Designing a nanobody against an ABC transporter permease

Target, ABC transporter permease: MPRTLADIKRALDSNLGKRLMLKANGGRRKTIERSGVLAETYPSVFVIELDQEENAFERVSYSYADILTETVQITFYEDTSGSIALS

Starting nanobody: EVQLQASGGGLVQAGGSLRLSCAASRSISSLFYMGWYRQAPGKQRELVASILRSGRTMYPDSVKGRFAISRDNAENTVYLQMNSLKPEDTAVYYCNTYLSGDEDFWGQGTQVTVSS

Computed backbone of the complex, before any changes:
């Protein structure tokens, strides 16, 4: 069954502050995999603060449509028995 | 490698307050993420507060407005201030961090018991 944008937003709202793996299409067949934390959710976009080894705070934002179209995939790490995977 | 030591738990009446401490074996100013989790018997572990190196703090709705996470880089310690405690907050509380990349580090738990 297709997910709706509202369903996706609701799932992200309930995972605010959790560690995640971001998998995004970087163009020209390149996939970017980065870890970070779901820092903010807004009506149309969400923000990830990417982890860095030093010196930088890197923030990226995507729309909920980017998850629906699988342009970006989010997988939450924080589970011992019940992780939520958003593909 | 990071070792974490959680402390400050105890027995408190409903409506009371506790402050938990999580001391780290190395400088926390370089850690991207620090989090507090709790687990009651027979339940899944849940996040109750997180703080990023940027200073951003995040909470689930169940504790928002009652719990506050903070860090003291000079003492290498992260705190969880818990106010307006409810019996539902009874759990073992754990602190956690990870280094950039993959490895998670967890402290030993500290028991918080809230009596009605």
């Amino acid at each position: 069954m297709p997910r709706t944008l509202a369903d996706i937003k609701r799932a992200l709202d309930s995972n605010l502050g959790k560690r995640l793996m971001l998998k995004a299409n970087g163009g020209r067949r390149k996939t970017i995999e980065r870890s970070g934390v779901l820092a903010e959710t807004y009506p149309s976009v969400f923000v990830i603060e990417l982890d860095q080894e030093e010196n930088a705070f890197e923030r990226v934002s995507y729309s909920y449509a980017d998850i629906l179209t699988e342009t970006v995939q989010i997988t939450f790490y924080e589970d011992t028995s019940g992780s939520i995977a958003l593909s | 490698e990071v070792q974490l030591q959680a402390s400050g738990g105890g027995l408190v009446q409903a409506g009371g307050s506790l402050r938990l401490s999580c001391a780290a074996s190395r400088s926390i100013s370089s850690l991207f993420y620090m989090g507090w989790y709790r687990q009651a018997p027979g339940k899944q572990r849940e996040l109750v507060a997180s703080i990023l190196r940027s200073g951003r703090t995040m909470y689930p709705d169940s504790v928002k407005g009652r719990f506050a996470i903070s860090r003291d880089n000079a003492e290498n310690t992260v705190y969880l201030q818990m106010n307006s405690l409810k019996p539902e907050d009874t759990a073992v509380y754990y602190c956690n961090t990870y280094l950039s990349g993959d490895e998670d580090f967890w402290g030993q738990g500290t028991q918080v018991t809230v009596s009605s």

All structures and outcomes here are computational predictions, not laboratory measurements.

1. The first mutant is M58→Q, in the binder's CDR2. The starting nanobody has no reliable placement on the target, so the partners of M58 are unknown. The mutation is predicted to be deleterious. The complex remains undefined with glutamine, and the starting design stays as the parent sequence, the best so far.

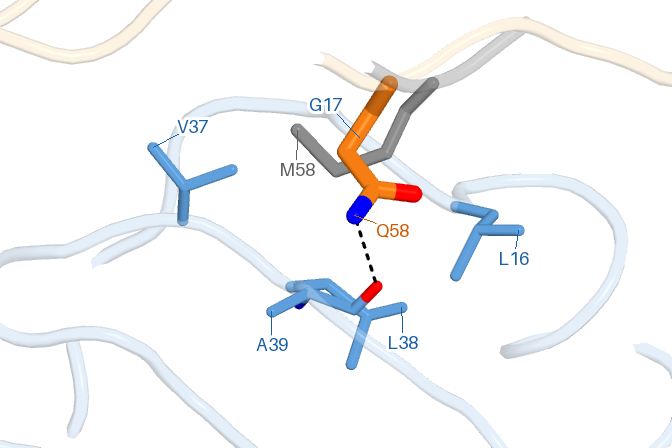
M58→Q near target L16, G17 and A39, with the old side chain gray, the new one orange and target residues blue. Here and below, any dashes link polar atoms that lie close in one sampled model; the description keeps to bonds found in a majority of the models.

2. F32→W/Y33→R changes adjacent CDR1 aromatics, neither with known contacts. Predicted affinity decreases. The binder is still not reliably docked, and the effects of the larger ring and the added charge cannot be separated.

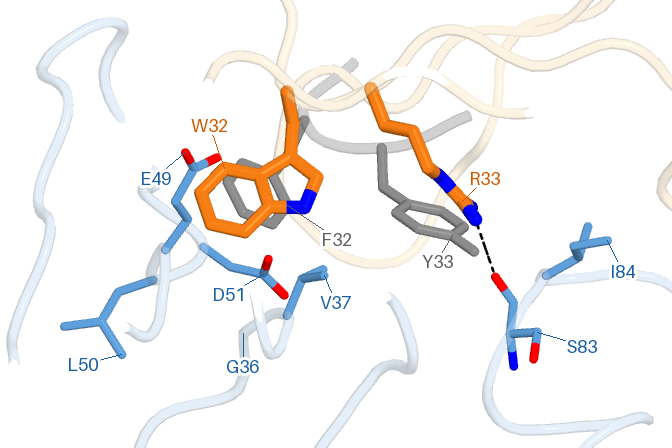
F32→W/Y33→R with target G36, V37, E49 and D51.

3. S54→N/D102→P puts an amide in CDR2 and a backbone-restricting proline in CDR3, again at sites with unknown partners. The pair is predicted to diminish binding, and no dependable structure shows why.

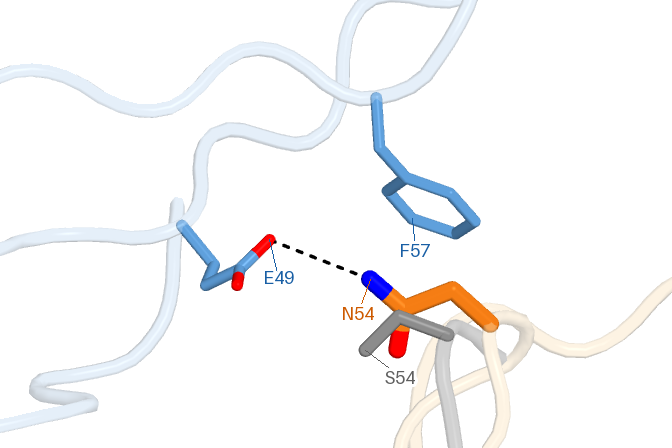
S54→N with target E49 and F57.

4. S54→Y/S100→R replaces small serines in CDR2 and CDR3 with bulky side chains. Predicted binding is reduced. Tyrosine and arginine are common at antibody interfaces, but adding them here yields no defined complex.

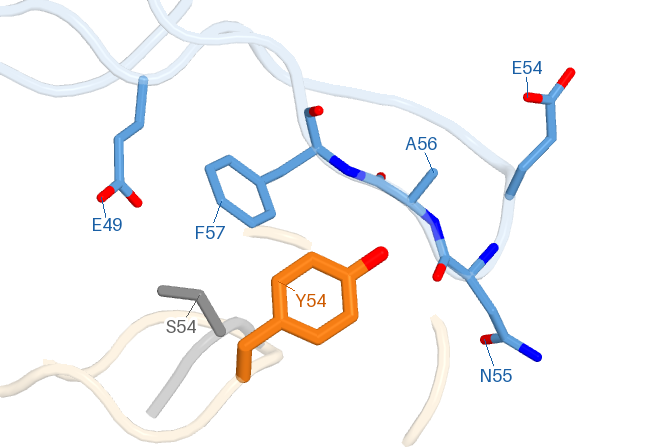
S54→Y with target E49, E54 and F57.

5. F32→L/R53→V/S100→T alters all three CDRs, removing a ring and a positive charge. The combination is predicted to be deleterious. Placement remains uncertain, and no single mutation can be blamed.

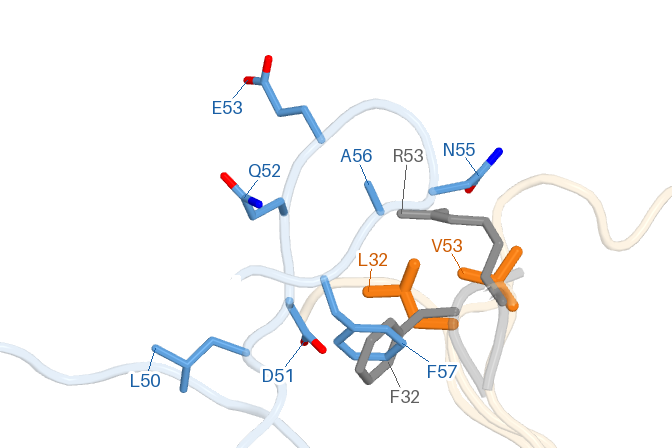
F32→L/R53→V with target L50, D51, Q52 and F57.

6. R56→S/Y98→R takes an arginine out of CDR2 and puts one into CDR3. Predicted affinity decreases, with no trustworthy contacts to explain the loss.

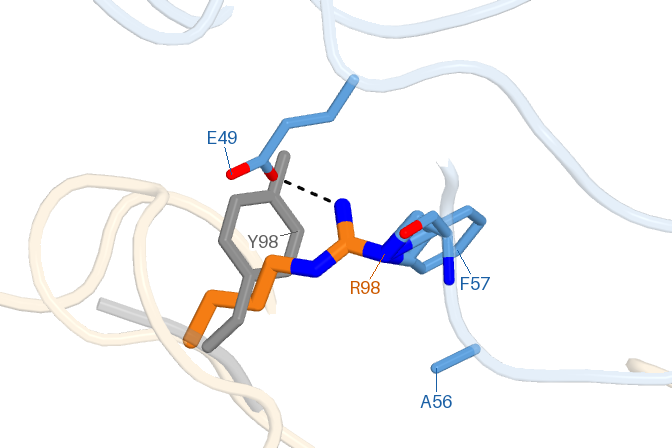
Y98→R with target E49, A56 and F57, the old binder superimposed on the new pose.

7. Y98→E places an acid at the same CDR3 position. This is predicted to diminish binding, and the complex stays unresolved. Both charged replacements appear in losing mutants, which tentatively suggests that this site prefers an uncharged ring.

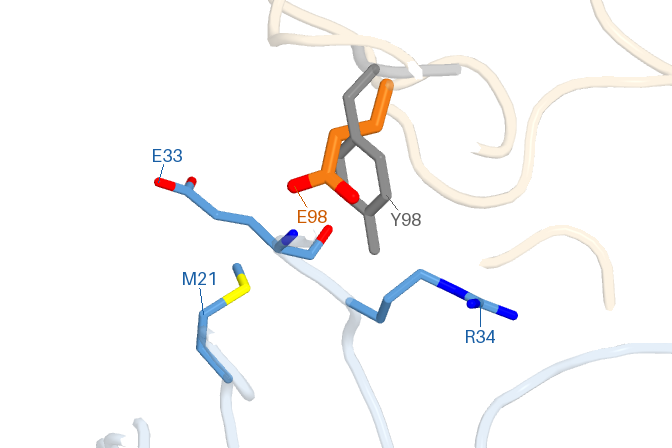
Y98→E with target M21, E33 and R34, the old binder superimposed on the new pose.

8. R56→G removes a long, charged side chain from CDR2. Predicted binding is reduced. The arginine seems to contribute, although without a settled orientation its role cannot be identified. The parent sequence is still the starting design.

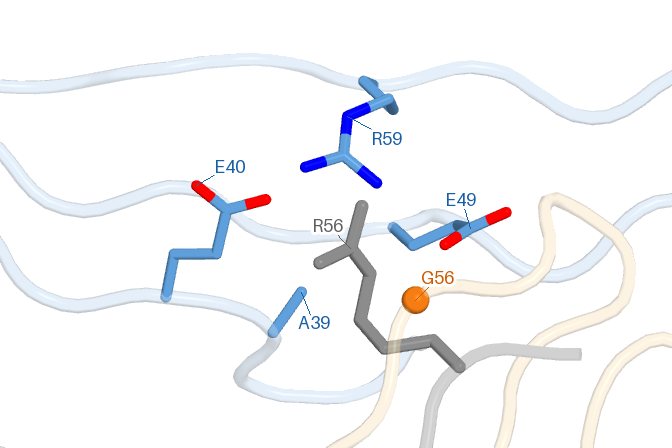
R56→G with target A39, E40, E49 and R59.

9. Y33→W enlarges a CDR1 aromatic whose partners are so far unknown. The mutation is predicted to boost binding, and the nanobody now takes a defined position against the target's strands. W33 hydrogen-bonds to the backbone of target G17 and rests on target V37. The indole probably suits this spot because it combines an NH donor with a broad nonpolar face. This mutant becomes the parent sequence.

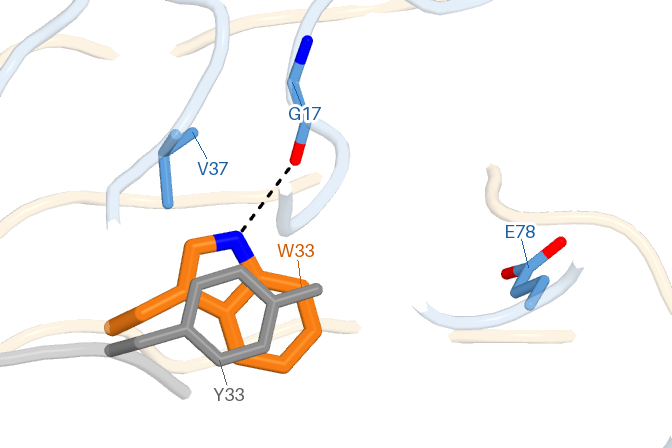
Y33→W with target G17, V37 and E78.

10. F32→L/R56→T/S100→K makes one change in each CDR. In the parent sequence, F32 lies against target G36, V37, E49, L50 and D51. R56 touches target A39 and forms a salt bridge with E40, though close to the target's like-charged R59, while S100 grazes target E53. Predicted affinity decreases. The binder shifts: L32 keeps target V37, E49 and D51, T56 has no stable partner, and K100 only brushes target S35 and D51. The lost salt bridge is a plausible cause, but it is not tested separately here.

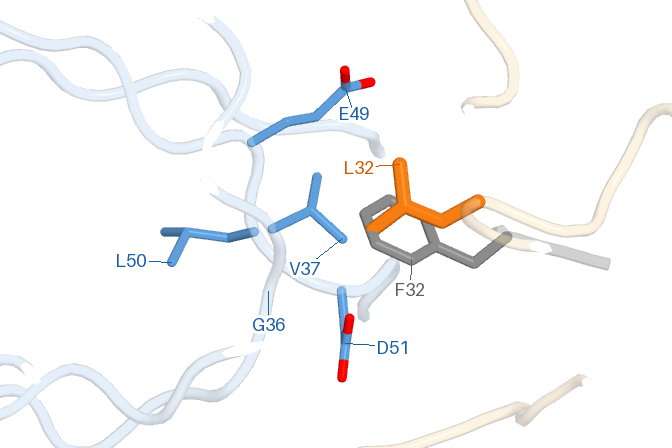
F32→L with target G36, V37, E49, L50 and D51.

11. Y98→F removes just the hydroxyl from a CDR3 ring that leans on target R19. The mutation is predicted to be strongly deleterious, and the binder can no longer be placed reliably. The contacts do not explain so large an effect, since the tyrosine shows no hydrogen bond to the target.

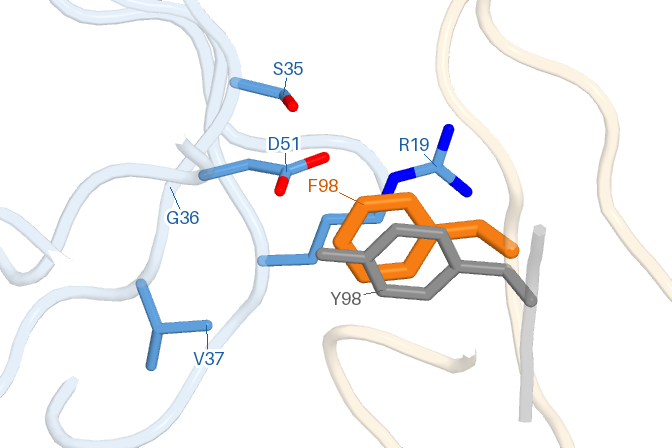
Y98→F with target R19, S35, G36 and V37.

12. M58→Y replaces a CDR2 methionine that touches target G17, V37 and A39. Predicted binding is essentially unchanged. Y58 covers target L16, G17 and A39 and hydrogen-bonds to the A39 backbone, while W33 gains contact with target R19. Losses elsewhere may cancel these gains, including the hydrogen bond from binder S54 to target E49. The parent sequence is retained.

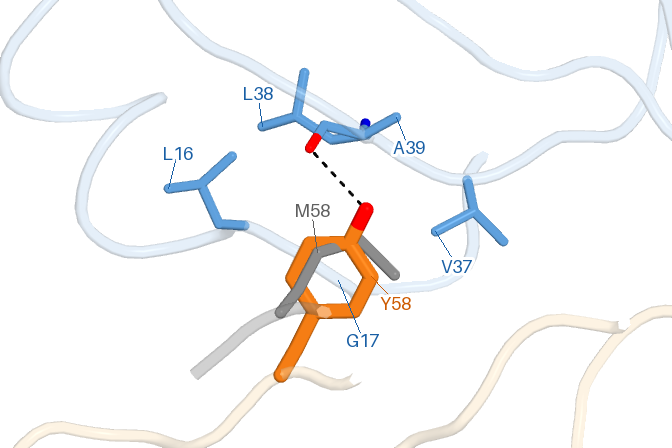
M58→Y with target L16, G17, V37 and A39.

13. Y98→F/G101→R changes two CDR3 residues: Y98 contacts target R19, and G101 has no consistent partner. The pair is predicted to diminish binding and is not kept. F98 still meets target R19, while R101 lies on target M21 and hydrogen-bonds to the target's E33 backbone and, through its own backbone, to Y77. The loss is smaller than with Y98→F alone, so the arginine appears to compensate in part.

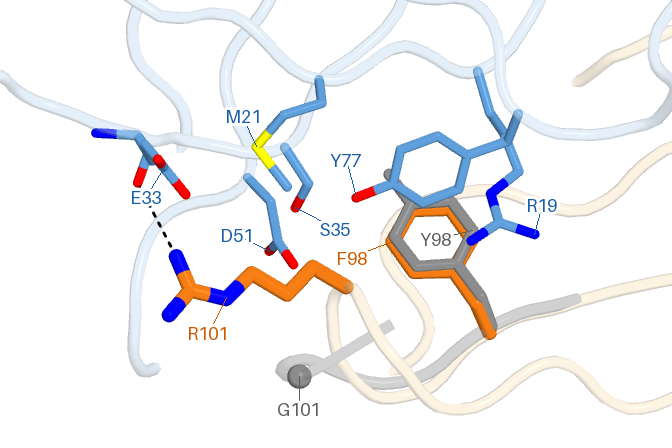
Y98→F/G101→R with target R19, M21, E33 and Y77, the old binder superimposed on the new pose.

14. F32→L/M58→Y/Y98→F combines three mutations seen before. F32 sits on the target patch around V37 and L50, M58 on target G17, V37 and A39, and Y98 on target R19. Predicted affinity increases, making this the parent sequence. L32 gives up target G36 but reaches F57, Y58 again bonds to the backbone of target A39, and F98 spreads over target R19, S35, G36 and V37. Binder N96 gains a hydrogen bond to target R19, although binder R53 and S54 each lose one. Singly, M58→Y is predicted to be neutral and Y98→F strongly deleterious, and F32→L is untested alone. The benefit may therefore come from how the three side chains fit the surface together.

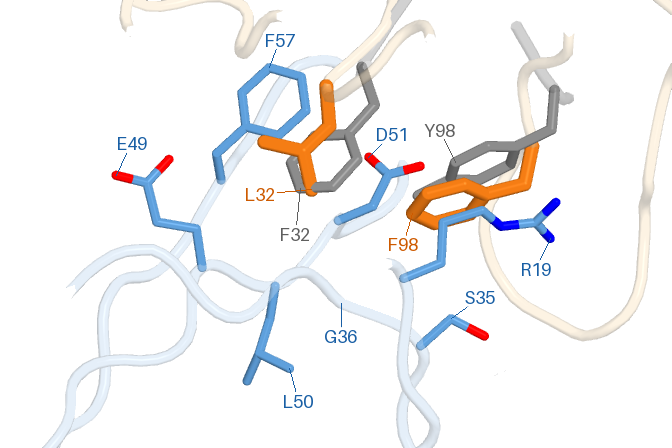
F32→L/Y98→F with target R19, S35, E49, D51 and F57.

15. S30→N/L32→D/R53→W alters CDR1 and CDR2 around target F57, which S30 skims and R53 rests against. L32 contacts it too, along with target V37, E49, L50 and D51. Predicted binding is sharply reduced, and the defined complex is lost. An aspartate at 32 would sacrifice nonpolar packing and face the target's acidic E49 and D51. That is a likely cause, though the other mutations may contribute.

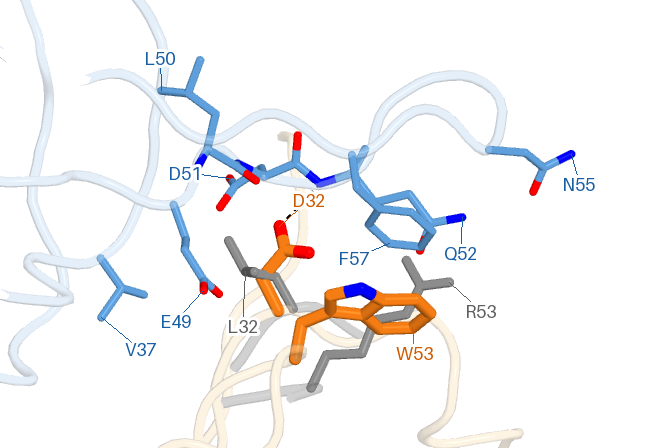
L32→D/R53→W with target V37, E49, D51 and F57.

16. Y58→G/N96→D changes two hydrogen-bonding residues. Y58 bonds to the backbone of target A39 and covers L16 and G17, while N96, in CDR3, bonds to target R19. The mutant is predicted to be strongly deleterious, leaving no credible placement. Glycine cannot supply the ring's packing or its hydrogen bond, and any attraction between D96 and target R19 is apparently insufficient. Either mutation could be responsible.

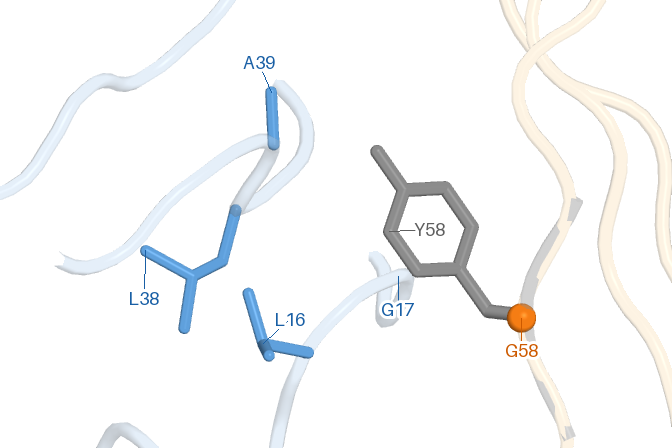
Y58→G with target L16, G17, L38 and A39, the mutant superimposed on the earlier design's pose.

17. G101→R/D104→V makes CDR3 more positive. G101 has no lasting contact, whereas D104 forms a salt bridge with target R19 and a hydrogen bond with target Y77. The pair is predicted to be beneficial and is kept. R101 lies along target M21, forms salt bridges with target E33 and E53, and hydrogen-bonds to the E33 backbone. Its own backbone bonds to target S35 and D51, while V104 only grazes target R19. The arginine's new interactions probably outweigh those lost with the aspartate, although neither mutation is tested alone.

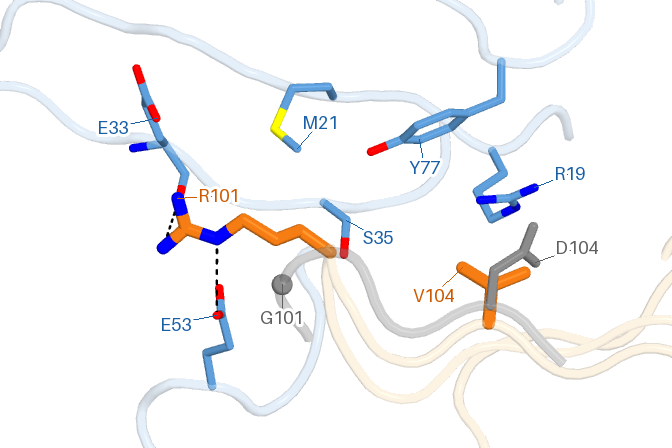
G101→R/D104→V with target R19, M21, E33, E53 and Y77.

The best design carries F32→L/Y33→W/M58→Y/Y98→F/G101→R/D104→V. Its predicted binding is greatly improved over the start, and its interface is modelled with moderate confidence.

Final nanobody: EVQLQASGGGLVQAGGSLRLSCAASRSISSLLWMGWYRQAPGKQRELVASILRSGRTYYPDSVKGRFAISRDNAENTVYLQMNSLKPEDTAVYYCNTFLSRDEVFWGQGTQVTVSS

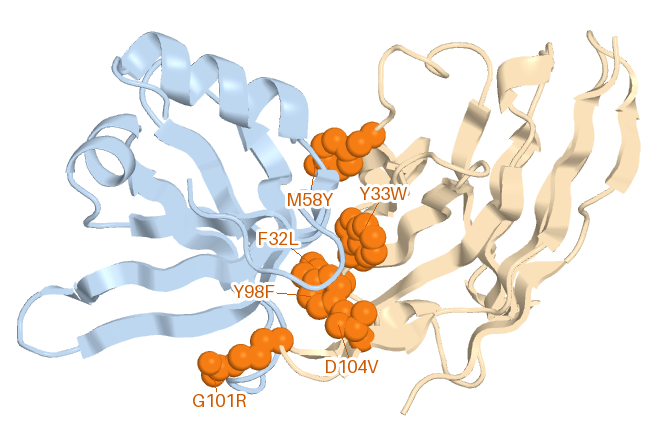
The final complex, with the target pale blue, the binder pale orange and side chains that differ from the start as orange spheres.

Against this target, the predictions favor a binder that covers the strand surface around V37 with nonpolar side chains and hydrogen-bonds to the nearby backbone. Tryptophan at binder position 33 has the clearest support, reaching target G17 and V37. Leucine at 32, tyrosine at 58 and phenylalanine at 98 are favored as a set. Unchanged binder residues complete the patch: L47 and L52 provide packing, R53 meets target F57, and S50 and Y37 hydrogen-bond to target G17 and E78, respectively.

Around this patch, the predictions favor arginines facing the target's acids, with binder R56 at E40 and binder R101 at E33 and E53. They disfavor mutants that put charge at binder positions 32, 33 or 98, or cut back the side chains at 56 or 58, although much of that evidence comes from combined mutations. They also disfavor phenylalanine at 98 without its companions at 32 and 58.